An isoleucine on the face of a beta sheet lies at the heart of this site on a DUF3168 domain-containing protein from Rhodobacterales. The binder is a helical minibinder of 67 residues.

Target sequence: MADGYALELQKALVAALKSSADVSALVAGRIYDHPPDGASLPYIRIGGIVPRPVRAQASRAAILTYSMEVHSRSGGSGRVEATKIGHAVTEALNEREDALASADLAVVQNHWITTTVERNNDGETYSAIVAFEALISG

Starting design: MSEKERLKAKAREYAEGVLRGEISEEEFKAWLRSLSKEQRRQAVHELFRNFPNDPTIFVLAIVFAPR

Predicted structure:
């Protein structure tokens, strides 16, 4: 079912990001579903993981769209840190179906869609949204 | 309020209007199409952040995200 796929995909994504040396060098282990109050910057938050409507979906395959949210401090560098982390996330996940595979999840394709980087309203932090689409085989 | 802040506010207002049934999806799509590439990037970023668990809004953000 698509709901079960979302949970398994989330687990796989967290594991893949934690296993990436480049991501770890930038955020350490700060990858959260629900960041604690006052979480140290930078960190990655798991964004949305939602099924995409598909008219001709065969058998138990599913398409899930999802995002990783990068949060960083300006630090005088502007958007550079958020952009670097977004790139590391993309390298760790884009077309890395082997990194996302498990006994409970067969990822046929994991494809980067877009990255957007914006300064937050507080003027002191930046966020990057790194969005993907995953084709999951049942 | 800056032009960027006005754009973000309008993106949230459109999304909320769609969810409340006060604005059609086609009206929202038309507004998204009217934006420049940079404005659309900013609007879509706001949608990803504020509506991550809403399939209708999240998918629209995906579809309209500039490449």
């Amino acid at each position: 079912m698509a709901d079960g796929y979302a949970l398994e995909l989330q687990k796989a994504l967290v594991a893949a990001l934690k296993s990436s040396a480049d991501v770890s060098a930038l955020v350490a282990g700060r990858i959260y579903d629900h960041p604690p109050d006052g979480a140290s910057l930078p960190y990655i938050r798991i964004g949305g993981i939602v099924p995409r409507p598909v008219r001709a979906q065969a058998s138990r395959a599913a398409i899930l769209t999802y995002s990783m949210e990068v949060h960083s401090r300006s630090g005088g560098s502007g958007r550079v840190e958020a952009t670097k982390i977004g790139h590391a996330v993309t390298e760790a996940l884009n077309e890395r179906e082997d990194a996302l595979a498990s006994a409970d999840l067969a990822v046929v394709q994991n494809h980067w869609i877009t990255t957007t980087v914006e300064r937050n309203n507080d003027g002191e932090t930046y966020s990057a949204i790194v969005a993907f689409e995953a084709l999951i085989s049942g | 309020m800056s032009e960027k802040e006005r754009l973000k506010a309008k993106a949230r207002e459109y999304a909320e209007g769609v969810l409340r049934g006060e604005i059609s999806e086609e009206e929202f799509k038309a507004w998204l199409r009217s934006l420049s590439k940079e404005q659309r990037r900013q609007a879509v970023h706001e949608l990803f952040r504020n509506f991550p668990n809403d399939p209708t809004i999240f998918v629209l953000a995906i579809v309209f995200a500039p490449r």

That isoleucine, target I129, meets H45, F48 and R49 of the binder's third helix, while the fourth helix lies across neighboring strands. All structures and binding effects here, however plausible, are computed rather than measured. Each round mutates the parent sequence, the best design so far, and is judged against it.

With F48W introduced, predicted affinity falls sharply. The binder's phenylalanine rests on target I129, whereas the tryptophan variant has no reliably modelled position on the target. The double ring may simply not fit.

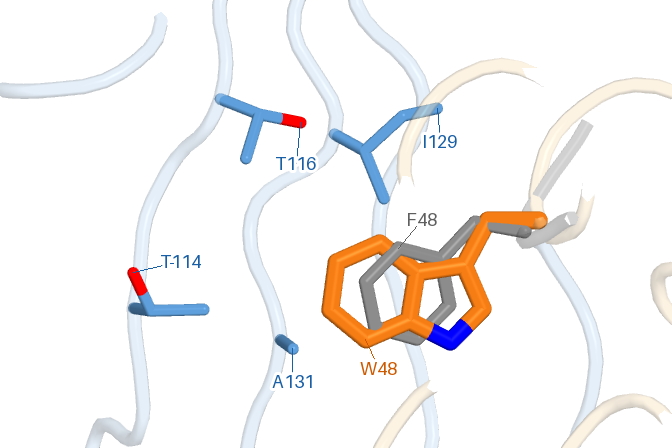
F48W near target T114, T116, I129 and A131, with the old side chain gray, the new one orange and target residues blue. These views use one predicted model apiece and draw its polar contacts as dashes; the description keeps to bonds found in a majority of the models.

If H45N is made, binding is expected to be severely compromised. The histidine hydrogen-bonds to target S127 and to both the backbone and side chain of T116, and nestles against V117, E118, A128 and I129. No convincing complex emerges with asparagine, which is probably too small to span both strands.

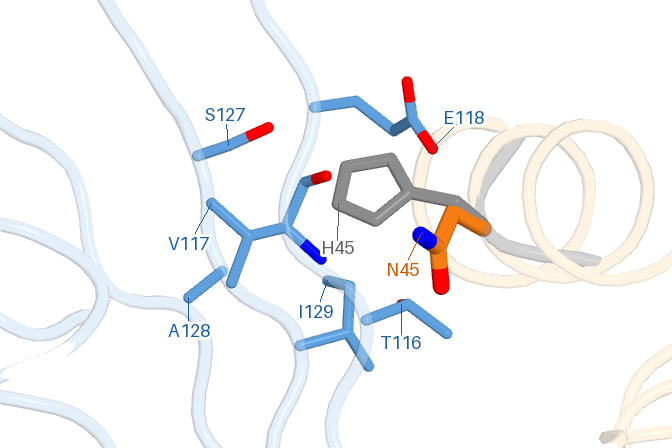
H45N laid onto the parent's pose, beside target T116, E118, S127 and I129.

Variant I62K is predicted to behave as a weaker binder. In helix 4, isoleucine touches target T65 and I113. Lysine keeps I113 and forms a salt bridge with target E133, but loses T65 and approaches the positive target R52. That repulsion, with some lost packing at binder R49 and F58, may outweigh the bridge.

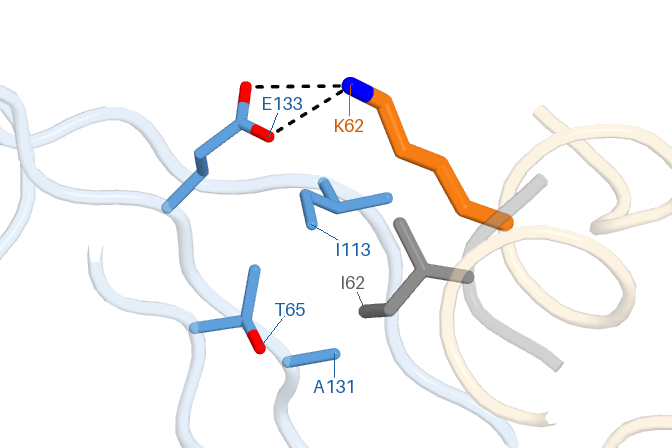
I62K near target T65, I113, A131 and E133.

For R49N, the computed verdict is strongly detrimental. The arginine lies along target S127 and I129 and hydrogen-bonds to N120. The variant finds no dependable placement, perhaps because asparagine lacks the reach to do both jobs.

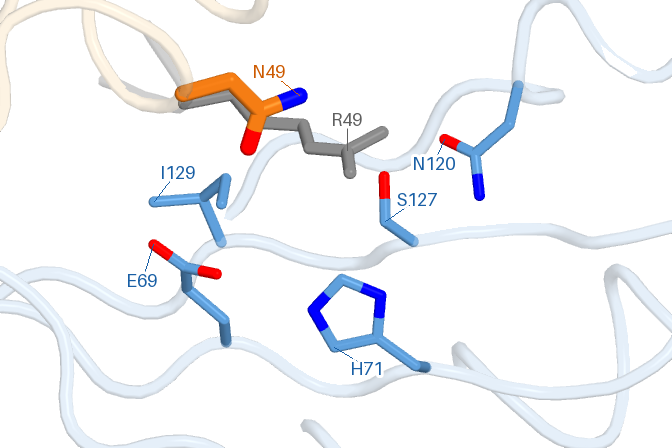
R49N near target N120, S127 and I129.

In prediction, F48Y looks like a far worse binder than the parent sequence. Only a hydroxyl is added to the ring beside target I129, yet the binding arrangement becomes uncertain. Together with the tryptophan result, this suggests a snug, nonpolar space.

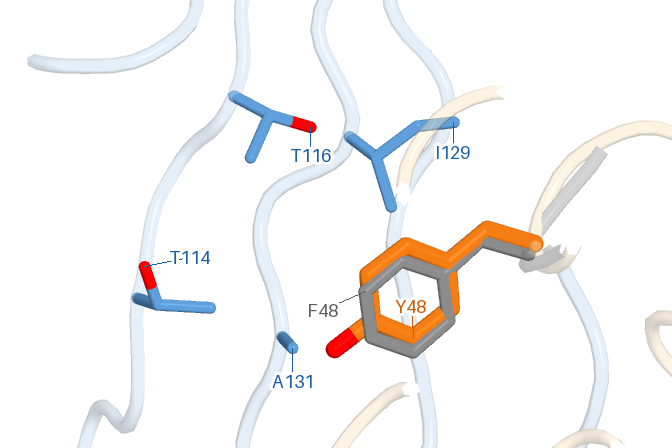
F48Y near target T114, T116, I129 and A131.

With F58M introduced, modelled affinity drops. This helix 4 phenylalanine covers target G48, V50, T65, Y66 and S67, while methionine reaches only V50. Binder R49 also loses its packing against target S127 and I129. The flexible methionine may seat the binder less firmly.

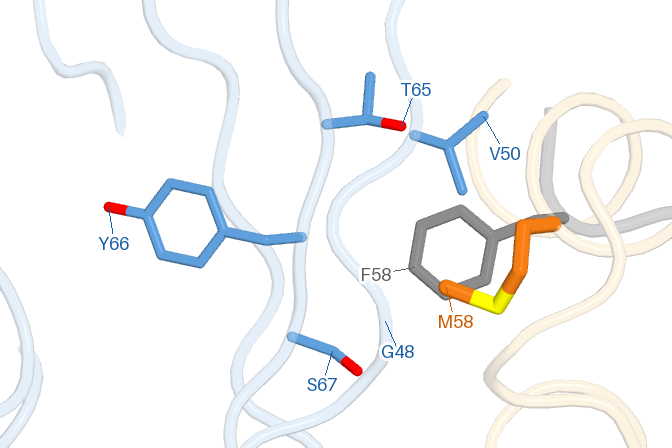
F58M near target G48, V50, T65, Y66 and S67.

If F48I and V63P are made together, binding is expected to suffer greatly, and no trustworthy complex remains. One mutation removes the ring from target I129; the other puts proline into helix 4, at a position with no consistent target contact. Lost packing or a distorted helix could each be responsible.

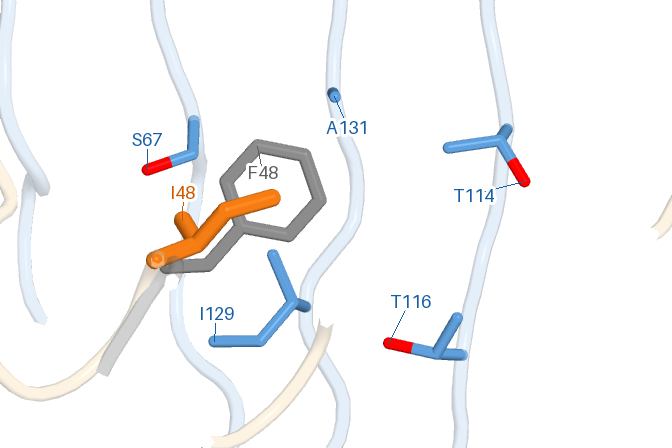
F48I near target S67, T114, T116, I129 and A131.

Variant K4R is predicted to behave as an improved binder, and it becomes the parent sequence. In helix 1, lysine forms a salt bridge with target E118. Arginine keeps that bridge and adds a hydrogen bond to the backbone of target R119. Its broad guanidinium group can serve two partners at once, which likely explains the gain.

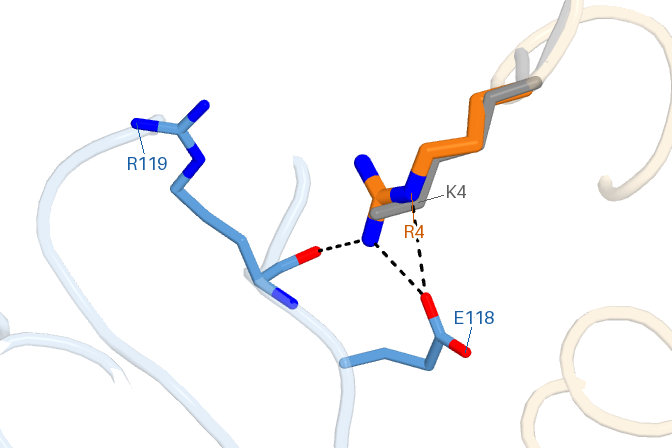
K4R near target E118 and R119.

For P66Y, the computed verdict is very unfavorable. The proline sits in the binder's tail, where its backbone hydrogen-bonds to target T114. With tyrosine, the binder cannot be placed with any certainty. Proline's rigidity may hold the tail in shape for that bond, or tyrosine may be too bulky.

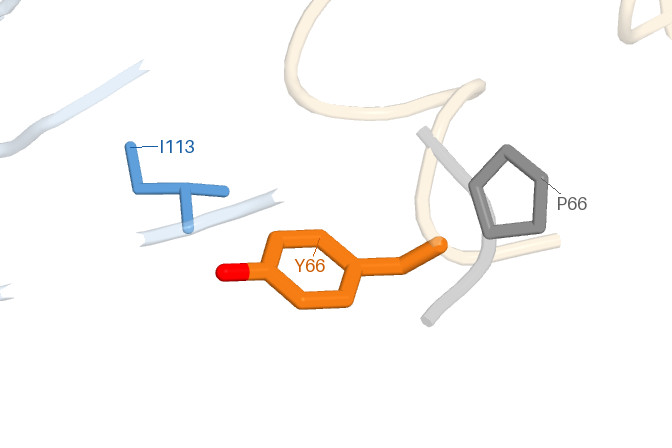
P66Y near target I113.

The variant carrying F58R and I62L looks far worse than the parent sequence in prediction. The original pair covers the sheet around target V50, T65 and I113, and the new pair yields no credible docked arrangement. Burying a charge there is plausibly costly, but the differently branched leucine could also contribute.

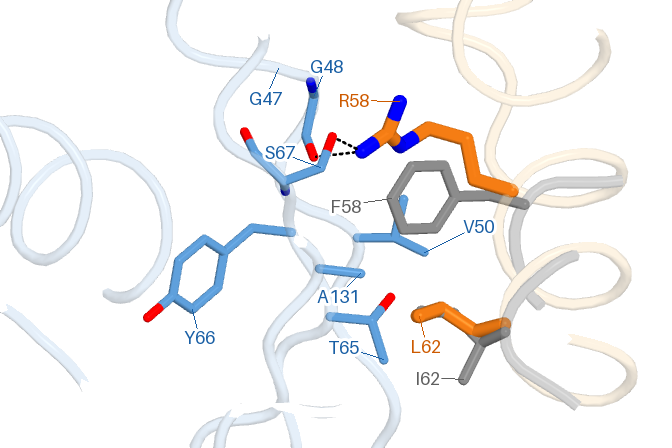
F58R and I62L near target G48, V50, T65, Y66, S67 and A131.

With V59H introduced, predicted affinity rises, and the mutation is carried forward. In helix 4, valine leans on target R52, whereas histidine only brushes R52 and P53. Elsewhere, binder F48 gains target T114 and binder F58 loses target G48. These small shifts do not clearly explain the improvement.

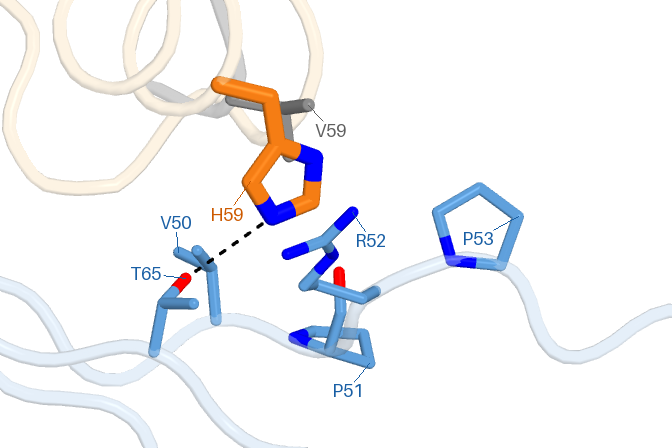
V59H near target V50, P51, R52 and P53.

If F58L and I62V are made together, binding is expected to improve, and both join the parent sequence. Leucine keeps target V50 but gives up T65, Y66 and S67, while valine retains target I113. Binder F48 now settles against target T65 and S67 in place of T114, and binder K8 loses a hydrogen bond to target N121. The smaller pair may make room for the F48 ring, though this round alone cannot divide the credit.

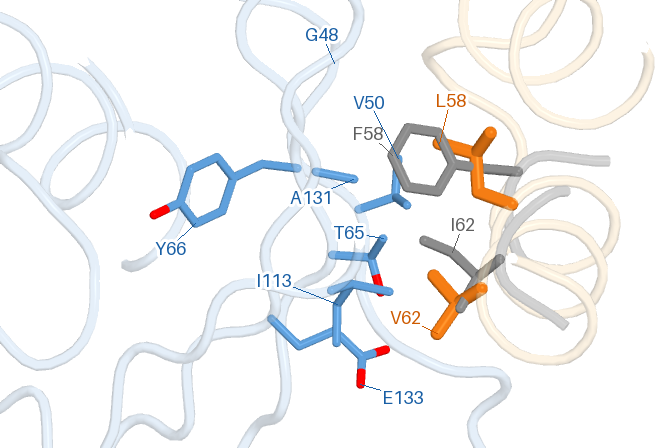
F58L and I62V near target V50, T65, Y66 and I113.

Variant L58F, a reversal at one of those positions, is predicted to behave as a poorer binder. Phenylalanine regains target T65, Y66 and S67, but binder F48 retreats from T65 and S67 to T114, and binder P55 loses target P51. Leucine is therefore favored in its own right, at least alongside binder V62. The two rings seem to compete for one patch, so more contacts at one position need not improve the whole interface.

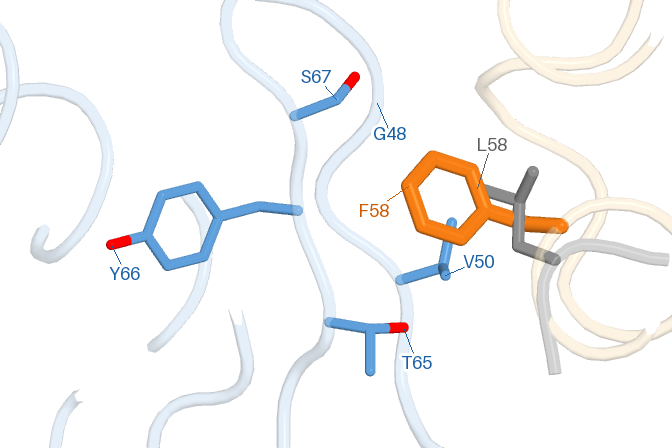
L58F near target V50, T65, Y66 and S67.

For V62F, the computed verdict is a heavy loss. Valine touches target I113, and phenylalanine extends to T65 and E133 as well. Although binder P52 picks up contacts with target R45 and G48, binder F48 loses target T65 and A131, and binder R49 loses a hydrogen bond to target S127. Again, bulk in helix 4 appears to displace helix 3.

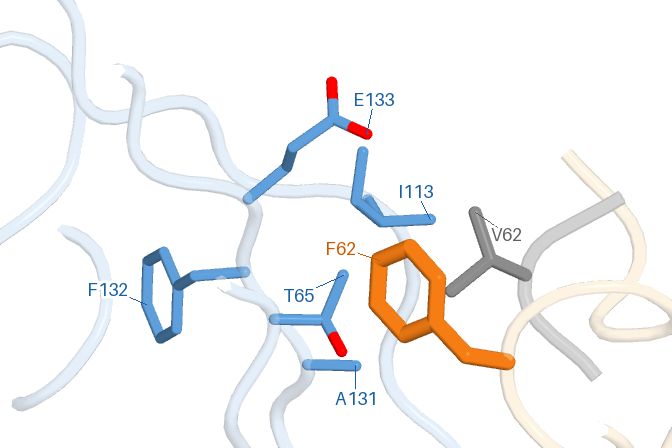
V62F near target T65, I113, A131 and E133.

In prediction, P55R looks like a worse binder than the parent sequence. Early in helix 4, proline sits against target V50 and P51. Arginine keeps both and adds P53, so the contacts do not account for the decline. Proline may help by defining the start of the helix.

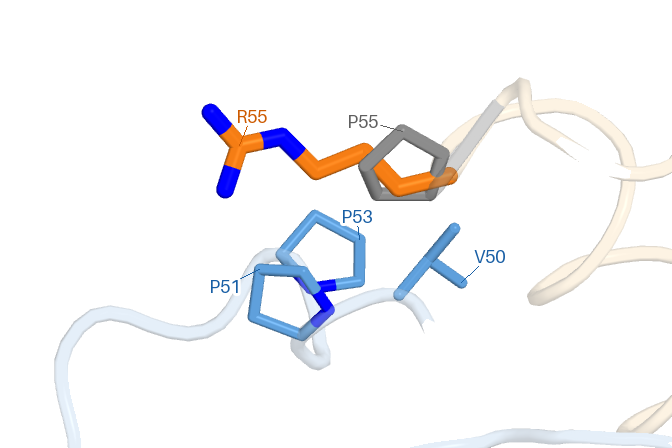
P55R near target V50, P51 and P53.

With V62Q introduced, modelled affinity falls. Glutamine preserves valine's contact with target I113 and adds hydrogen bonds to T65 and E133. Polar groups must shed water to enter an interface, and these new bonds may not repay that cost.

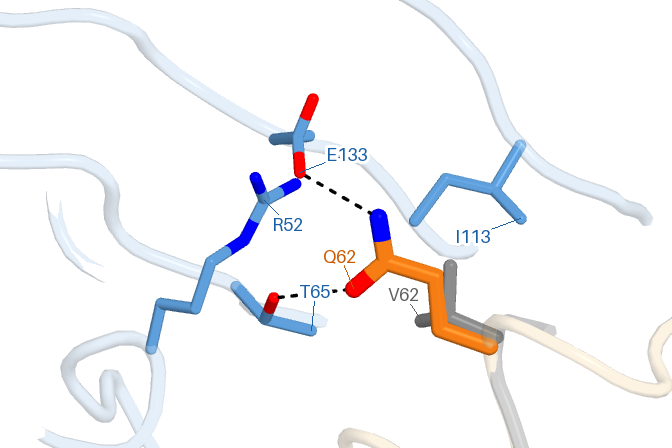
V62Q near target R52, T65, I113 and E133.

If N53Q is made, binding is expected to stay about the same, and the parent sequence stands. This loop asparagine grazes target G48 and V50, and glutamine adds only a similarly faint touch on I49. Neither amide seems engaged enough to matter.

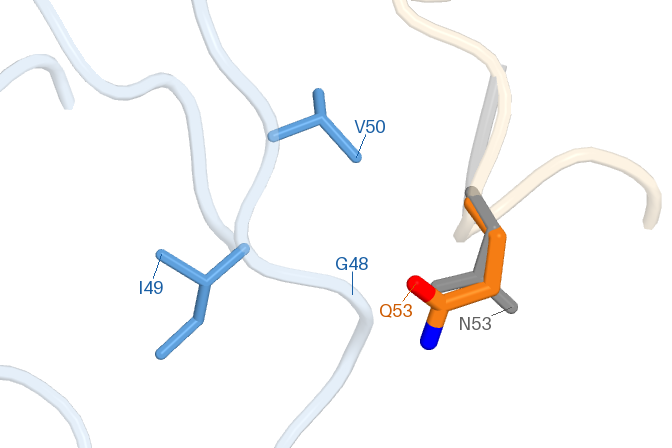
N53Q near target G48, I49 and V50.

Variant K8R is predicted to behave much like the parent sequence, and it is not kept. In helix 1, lysine makes only glancing contact with target E118 and R119. Arginine forms a salt bridge with E118 and hydrogen-bonds to target N121 and the R119 backbone. However, binder R4 loses its own bridge to E118, so the arginines probably just trade a partner.

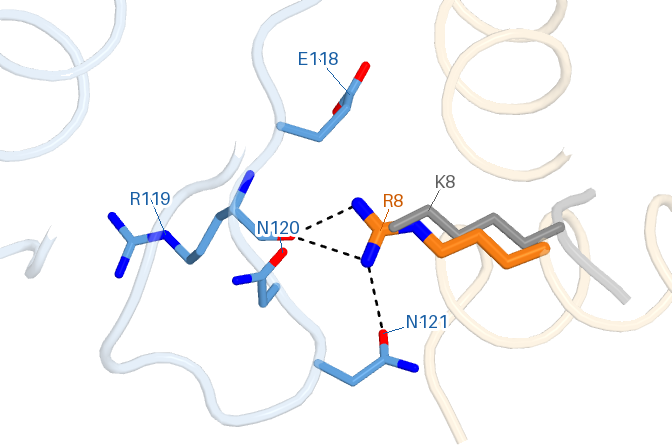
K8R near target E118, R119, N120 and N121.

The best design overall carries K4R, F58L, V59H and I62V. It is predicted to bind far better than the starting design, and its interface is modelled with confidence.

Final design: MSERERLKAKAREYAEGVLRGEISEEEFKAWLRSLSKEQRRQAVHELFRNFPNDPTILHLAVVFAPR

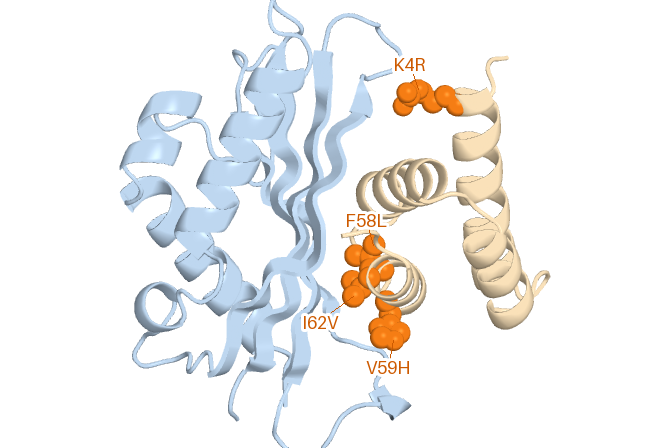
The whole final complex, with the target pale blue, the binder pale orange and the side chains that differ from the start as orange spheres.

The predictions favor a binder anchored by helix 3 around target I129. Binder H45 links target T116 and S127, binder F48 lays a plain phenyl ring on target T65, S67, I129 and A131, and the long binder R49 reaches target N120 and S127. At the edges, they favor arginine at binder position 4 beside target E118, and proline at 66, whose backbone bonds to target T114.

In helix 4, the preferred side chains are modest in size: proline at 55 and leucine at 58 against target V50, histidine at 59 beside target P53, and a small nonpolar residue such as valine at 62 against target I113. The predictions argue against shortening binder residues 45 or 49, enlarging the ring at 48, replacing the prolines at 55 or 66, or putting aromatic, charged or polar side chains at 62. Extra contacts are expected to bring little benefit when they displace ones the binder already makes.